Engineer: The target is the KEOPS complex Pcc1-like subunit from Ignisphaera aggregans: MNVVNTLSNKADLVLNLSGDECNMTEIIYNSIFAEVINPANVGKIITKITLDNCSIKIHVEADTISHLRAFLNSILYLINTSIGIIKIGKEFKQSQTQK

The starting nanobody, numbered sequentially along its chain, is: QVQLVESGGGLVQAGGSLRLSCAASGFTLSGGDVHWYRQAPGKEREWVAAILADRNLKHYADSVKGRFTISRDNAKNTVYLQMNSLKPEDTAVYYCNVQELTSSGRIEDYWGQGTQVTVSA

The predicted pose of the binder on its target:
């Protein structure tokens, strides 16, 4: 017996990384994939993540607006952390090669 | 009627292999993202692997990387999970889940009833 989705709170989050940041897109996608698909402590939630060129798209449907917000805040935190770590790595590498 | 049926579970010795099948009827799997989950007694359900409609991209949980392989056979409307080098901690009921994004912008979410995998020491 299969159940069709009836959740009513939805959002789409789109991250576009153009130009020389496009290569970060796949790194970020891979780093967040498991957390998007199996999020903790957000109630009943259904998610889908896609990678398209320099874009990551996350579609989410949740049972309450509060759970939707908790999910989005958690994922945005992870995205920002991943971007920060990648940029720190680039700055260190550039500092080593400028001599 | 839309239906997902898992099969291929059973009892196997540690180090052995099993291939699970998730067969769909009433809809076409090639347009959907297919996930495998597992749940051991007394534990929360755990995501295992995925094959996405988008370019058949494959993803695995860290606990199964290198041991499990997910694949899709569109002619048979079936997704497989090849499980090699099985360990007792892989013991669980394995569930197939299919998600499709409809033209209305909603995700349709389908689950099978599960298949038992038991790995003995």
């Amino acid at each position: 017996m299969n159940v069709v989705n009836t959740l009513s709170n939805k959002a789409d989050l789109v991250l576009n990384l153009s130009g020389d940041e496009c290569n970060m897109t796949e790194i970020i996608y891979n780093s967040i994939f498991a957390e998007v698909i199996n999020p903790a402590n957000v109630g009943k939630i259904i998610t889908k993540i896609t990678l398209d060129n320099c874009s990551i798209k996350i579609h989410v449907e949740a049972d309450t607006i509060s759970h939707l917000r908790a999910f989005l805040n958690s994922i945005l935190y992870l995205i920002n952390t991943s971007i920060g770590i990648i940029k720190i790595g680039k700055e260190f590498k550039q500092s080593q090669t400028q001599k | 009627q839309v239906q997902l049926v898992e099969s291929g579970g059973g009892l196997v010795q540690a180090g052995g292999s099993l291939r699970l099948s998730c067969a769909a009827s009433g809809f076409t799997l090639s347009g959907g993202d297919v996930h495998w989950y597992r749940q051991a007694p007394g534990k929360e359900r755990e995501w295992v692997a995925a094959i996405l409609a988008d370019r058949n991209l494959k993803h695995y949980a860290d606990s199964v990387k290198g041991r499990f392989t997910i694949s899709r056979d569109n002619a048979k409307n079936t997704v497989y999970l090849q499980m090699n080098s099985l360990k007792p901690e892989d013991t669980a009921v394995y569930y197939c889940n299919v998600q499709e994004l409809t033209s209305s912008g909603r995700i349709e979410d389908y689950w099978g009833q599960g298949t038992q995998v038991t790995v003995s020491a």

Analyst: Every structure here, and every gain, loss or tie, is computed rather than measured.

Engineer: The first round is D54S+K58T. Which better describes the prediction: a stronger binder than the starting design, or a weaker one?

Analyst: A far weaker one. In the binder's CDR2, D54 only grazes target L51, and K58 has no lasting contact. The variant cannot be placed reliably on the target, a loss those sparse contacts don't explain.

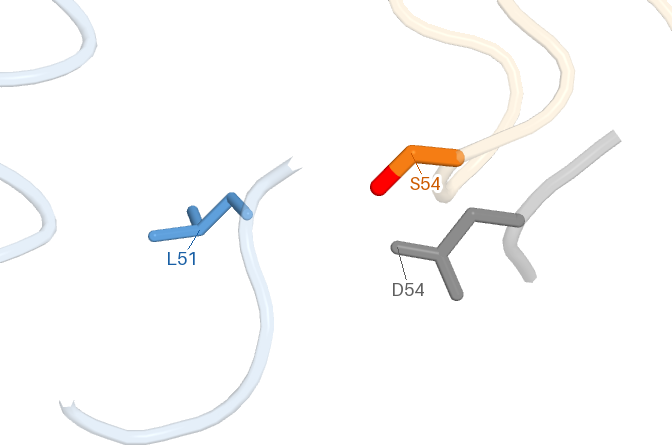
D54S is shown near target L51, with the old side chain gray, the new one orange and target residues blue. Only one of the repeated predictions is pictured each time, with dashes for its possible hydrogen bonds; the discussion ignores those that don't recur across predictions.

Engineer: My colleague thinks D109E binds more poorly than the running best. Do the predictions agree?

Analyst: No, predicted binding is comparable. D109 in CDR3 rests against target I46, while the longer glutamate keeps the charge and only brushes it. That contact seems to matter little, and the starting design stays.

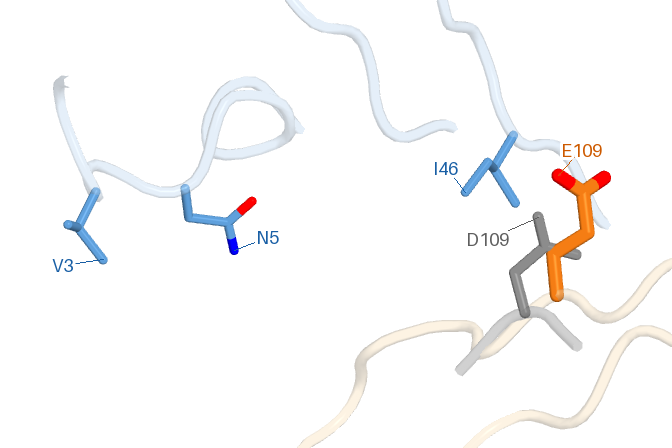
D109E is shown with target V3, N5 and I46.

Engineer: Is L52R+G105K+D109H tolerated without loss of predicted affinity?

Analyst: No, much is lost, and no dependable pose emerges. Beforehand, binder L52 lies against target F33, D109 meets target I46, and G105 skims target K10, H59 and E61. Long, positive side chains at 52 and 105 might crowd the interface, but no single change can be blamed.

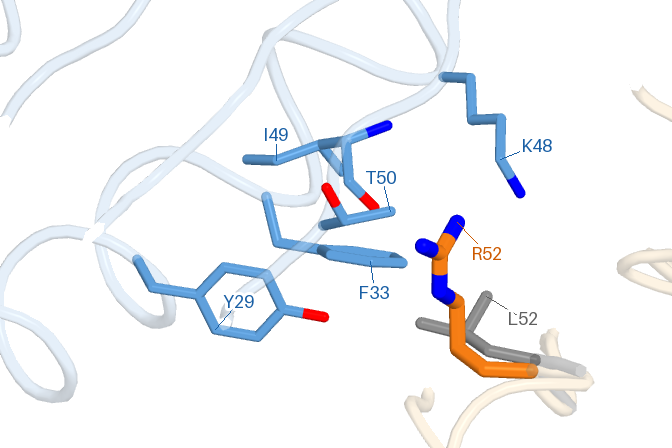
L52R, laid onto the earlier design's pose, is shown with target Y29, F33 and K48.

Engineer: Is H59F+R106T+D109E modelled as stronger or weaker than the running best?

Analyst: Much weaker, with no trustworthy placement. Binder H59 normally hydrogen-bonds to target Y29 and contacts F33, while binder R106 forms a salt bridge with target E61 and bonds to the L7 backbone. Phenylalanine cannot make histidine's hydrogen bond, and threonine lacks arginine's reach and charge. Since D109E alone is neutral, those two are the likelier causes.

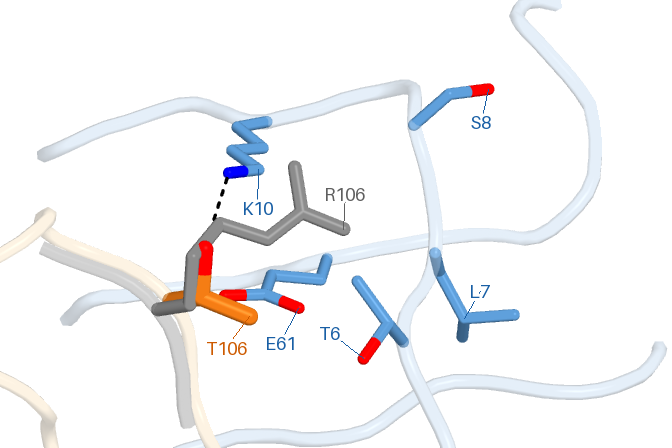
R106T is shown with target L7, K10 and E61.

Engineer: Is L52Q+R55G+D109E expected to be a poorer binder than the running best?

Analyst: No, an equivalent one. Glycine gives up R55's hydrogen bond to the target L51 backbone, and E109 makes only glancing contacts. However, Q52 stays against target F33 and adds bonds to Y29 and the I49 backbone, while binder L57 settles onto target Y29 and L51. Gains and losses may cancel, and nothing carries forward.

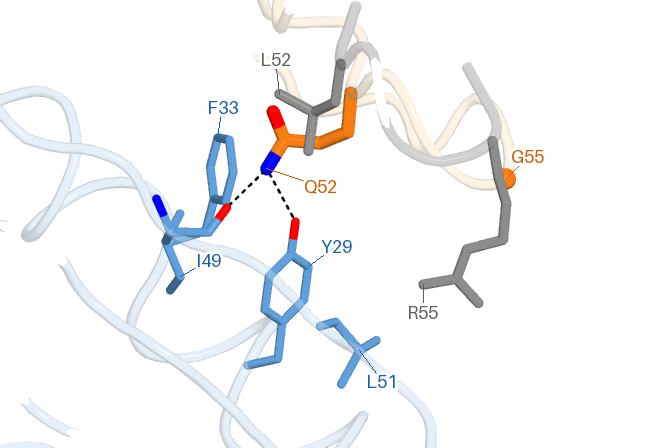
L52Q+R55G is shown with target Y29, F33, I49 and L51.

Engineer: How does L52A+D54S+D109E stack up against the running best on predicted binding?

Analyst: Ahead of it, so all three carry forward. A52 loses target F33 and just grazes Y29, but S54 now nestles against target L51 and bonds to its backbone. E109 keeps target I46. Binder R55 trades its bond to the target L51 backbone for one to the N53 backbone, plus a salt bridge with E26, while binder H59 and I107 each lose a hydrogen bond. Smaller side chains may let CDR2 reseat. D54S also appears in the first round's loss, so its neighbors seem to matter.

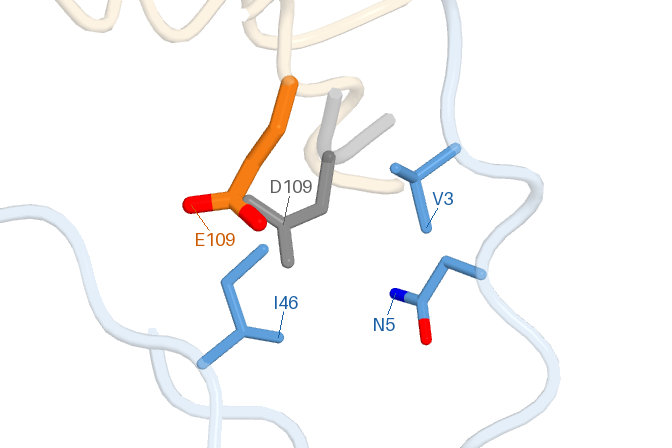
D109E is shown beside target V3, N5 and I46.

Engineer: Which better describes E109M in the model: stronger than the running best, or weaker?

Analyst: Neither; it is predicted to bind equivalently. Methionine leans on target I46 as glutamate does, which suggests the charge is dispensable here. E109 stays.

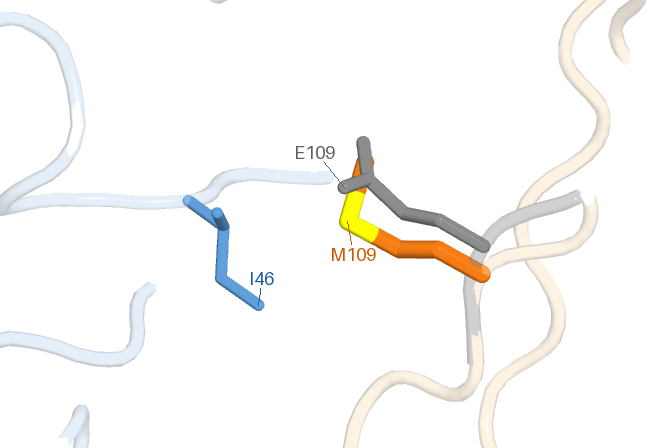
E109M is shown with target I46.

Engineer: My colleague expects H35L to weaken binding. What is your opinion?

Analyst: Computed binding is comparable. H35 in CDR1 touches target F33 and I37, whereas leucine keeps only I37. A nonpolar side chain apparently serves this hydrophobic helix face about as well, and H35 is retained.

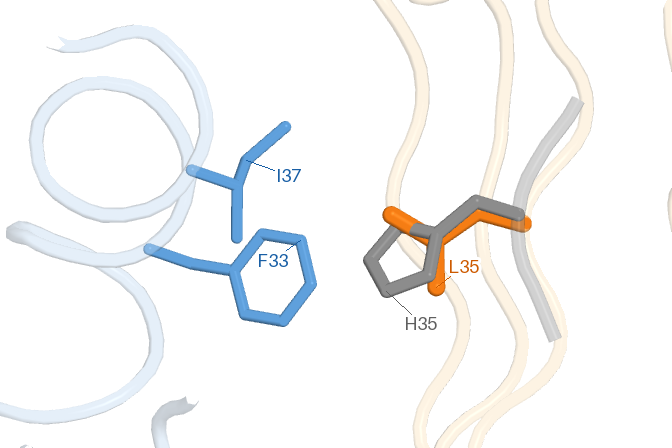
H35L is shown with target F33 and I37.

Engineer: Is A50R tolerated without loss of affinity?

Analyst: No, predicted affinity falls sharply, and the model finds no convincing pose. A50 in CDR2 sits against target F33. Arginine probably forces bulk and charge into a space suited to a small, nonpolar group.

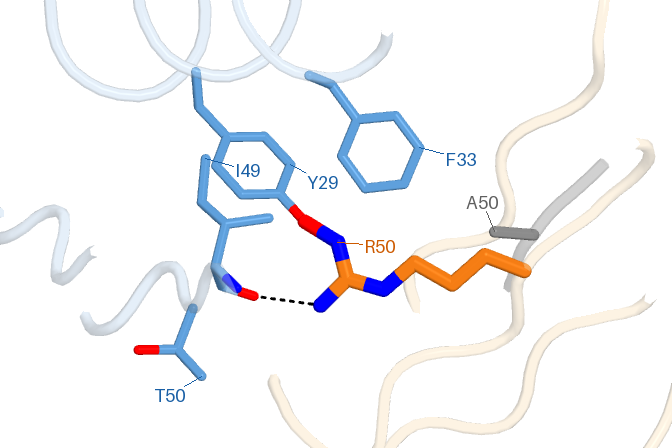
A50R is shown with target Y29, F33, I49 and T50.

Engineer: Is A50V+H59L+Q99M a stronger or weaker binder than the running best?

Analyst: Far weaker, by prediction, with its placement uncertain. In the running best, binder A50 and H59 share target F33, with H59 also reaching Y29 and N30, and binder Q99 bonds to the target T47 backbone. Valine adds bulk, leucine replaces a flat ring, and methionine lacks glutamine's amide. Any of these could contribute.

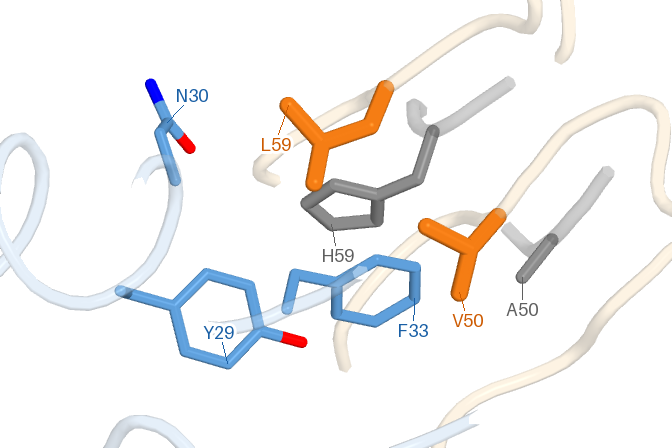
H59L+A50V is shown with target Y29, N30 and F33.

Engineer: Is A50R+R106K+I107Y predicted to be a poorer binder?

Analyst: Yes, much poorer, without a credible pose. Binder I107 fits among target strand residues I46, T47, K48 and H59, where tyrosine may be too large. Lysine keeps R106's charge but may miss its links to target L7 and E61. Still, A50R alone does comparable damage, so the other two cannot be judged.

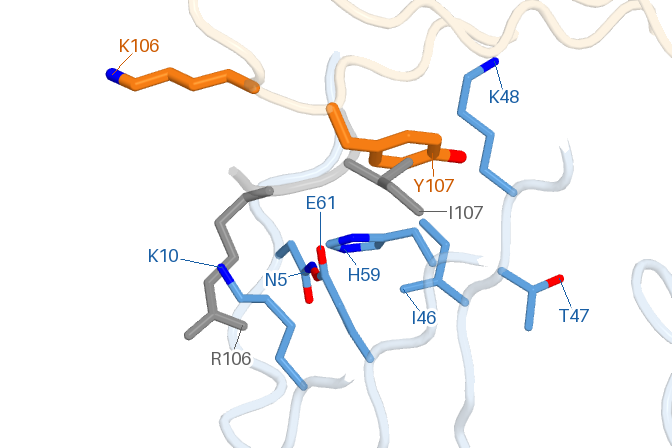
I107Y+R106K, laid onto the earlier design's pose, is shown with target I46, K48, H59 and E61.

Engineer: Where does R55K+L57I+E109V stand against the running best?

Analyst: Behind it on computed binding. K55 preserves the salt bridge with target E26 but loses arginine's contact with L51 and its bond to the N53 backbone. I57 still meets target E26 and Y29, and V109 still meets I46. Losing arginine is a plausible cause, though it isn't isolated, and an earlier combination containing R55G holds level.

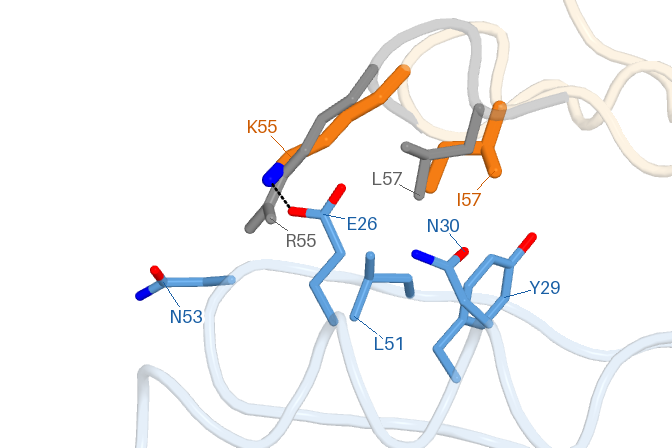
L57I+R55K is shown with target E26, Y29, L51 and N53.

Engineer: Which fits the prediction for E108R+Y110W: a stronger binder or a weaker one?

Analyst: A stronger binder, and both changes are kept. In CDR3, E108 only skims target N2 and V3, and Y110 rests on N2, yet neither replacement holds a persistent contact. Binder I107 gains packing against target E61, but that also happens in neutral and losing variants. The contacts leave this gain unexplained.

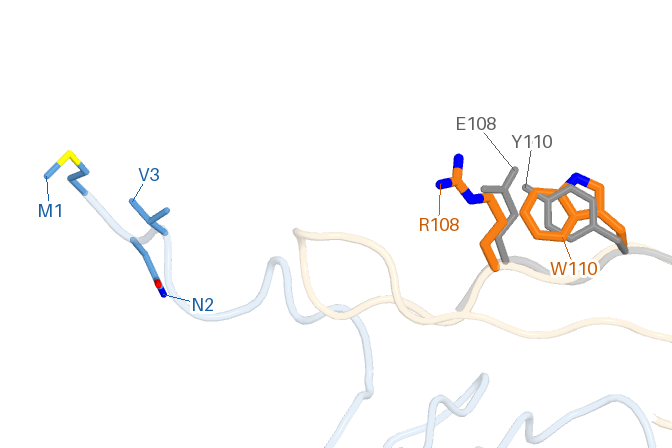
Y110W+E108R is shown with target M1, N2 and V3.

Engineer: Is it true, as my colleague thinks, that Q99R binds more poorly than the running best?

Analyst: No, it is predicted to bind more strongly, and it carries forward. Arginine keeps glutamine's hydrogen bond to the target T47 backbone. Nearby, binder W110 now lies against target N2, and binder W111 contacts target V3 and forms a backbone-to-backbone bond with M1. This single change earns the credit, perhaps by helping the end of CDR3 engage the target's N-terminus.

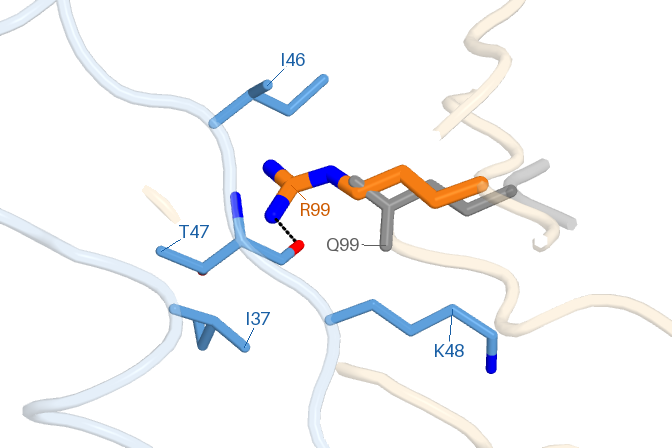
Q99R is shown with target I37, I46, T47 and K48.

Engineer: Is R55H+H59V+R106E tolerated without loss of modelled affinity?

Analyst: No, the loss is large, and no reliable pose remains. Binder R55 and R106 pair with target E26 and E61, respectively, while binder H59 covers target Y29, N30 and F33. Histidine is mostly uncharged, valine is short, and glutamate could repel E61. Each is a plausible cost, but they cannot be separated here.

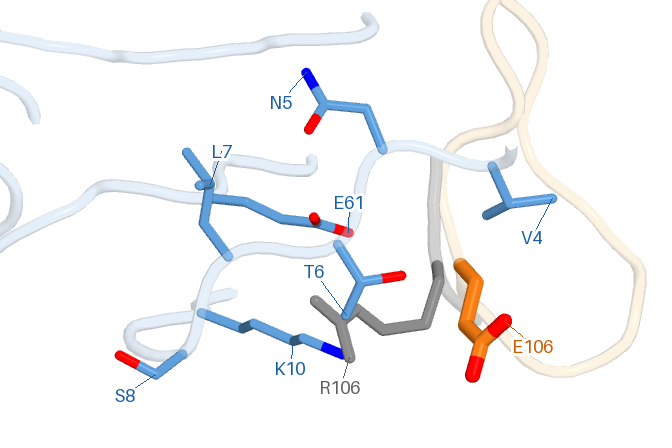
R106E is shown with target L7, K10 and E61.

Engineer: Is K58T+E100V+R108E computed to be stronger or weaker than the running best?

Analyst: Stronger, so all three are adopted, restoring the original E108. Their own contacts are faint: T58 newly brushes target F33, V100 grazes K48 as glutamate does, and E108 regains a touch on V3. Elsewhere, the binder's G31 backbone bonds to target K48, and D33 presses against target I37 and K48, while binder W47 and A50 lose packing on the helix. The interface may shift toward CDR1, though the responsible change is unclear.

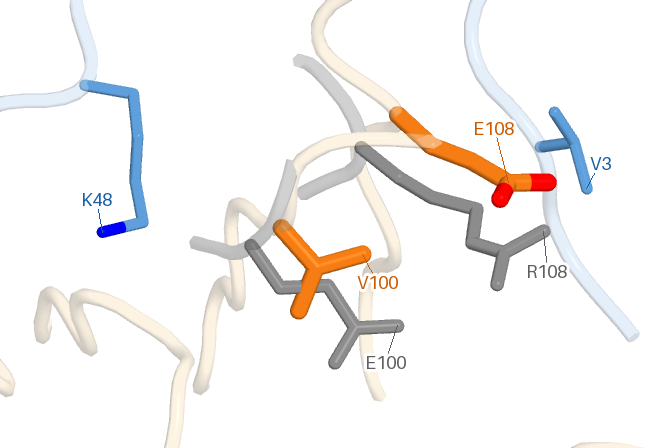
R108E+E100V is shown with target V3 and K48.

Engineer: Is S54V a poorer binder than the running best?

Analyst: Yes, it is predicted to be poorer, so S54 stays. Serine fits against target Y29, T50 and L51, bonding to the L51 backbone and, through its own backbone, to Y29. Valine keeps only the L51 packing, and the recent G31 and D33 gains vanish, although binder H35 and W47 recover target F33. A branched side chain without a hydroxyl seems to suit this strand edge poorly.

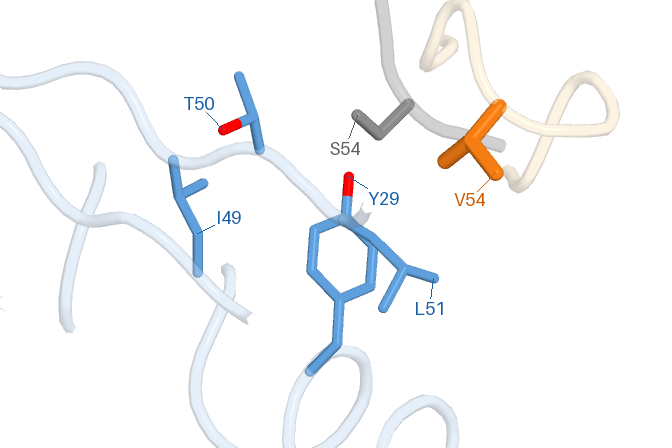
S54V is shown with target Y29, T50 and L51.

Engineer: Which design is best overall?

Analyst: The one carrying L52A+D54S+K58T+Q99R+E100V+D109E+Y110W. It is predicted to bind far better than the start, with a confidently modelled interface: QVQLVESGGGLVQAGGSLRLSCAASGFTLSGGDVHWYRQAPGKEREWVAAIAASRNLTHYADSVKGRFTISRDNAKNTVYLQMNSLKPEDTAVYYCNVRVLTSSGRIEEWWGQGTQVTVSA

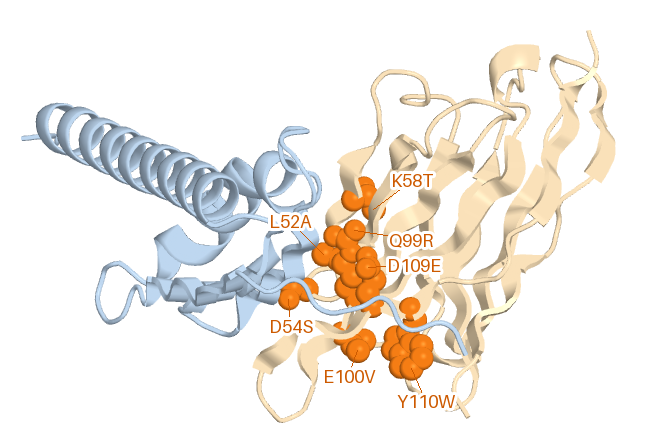
The final complex is shown with the target pale blue, the binder pale orange and side chains that differ from the start as orange spheres.

Engineer: What does this target want from a binder?

Analyst: The predictions favor covering two surfaces: the target's helix face at Y29, F33 and I37, and its strands around I46, K48, L51 and E61.

In the binder's CDR2, they favor small residues at 50 and 52, a small hydrogen-bonding serine at 54, and arginine at 55 to reach target E26, with L57 and H59 lying along the helix. In CDR1, acidic D33 and the G31 backbone hold target K48. In CDR3, hydrophobic L101 and I107 cover the strands, R99 ends up against target I46, and W110 meets the N-terminus. Binder position 35 accepts leucine, and 109 accepts aspartate, glutamate or methionine.

The clearest things to avoid are arginine at 50 and valine at 54. Every variant replacing binder H59 or R106 also fares far worse, but always alongside other changes, and R106 finishes near the like-charged target K10 without its earlier salt bridge. The predictions therefore favor keeping both, with less certainty.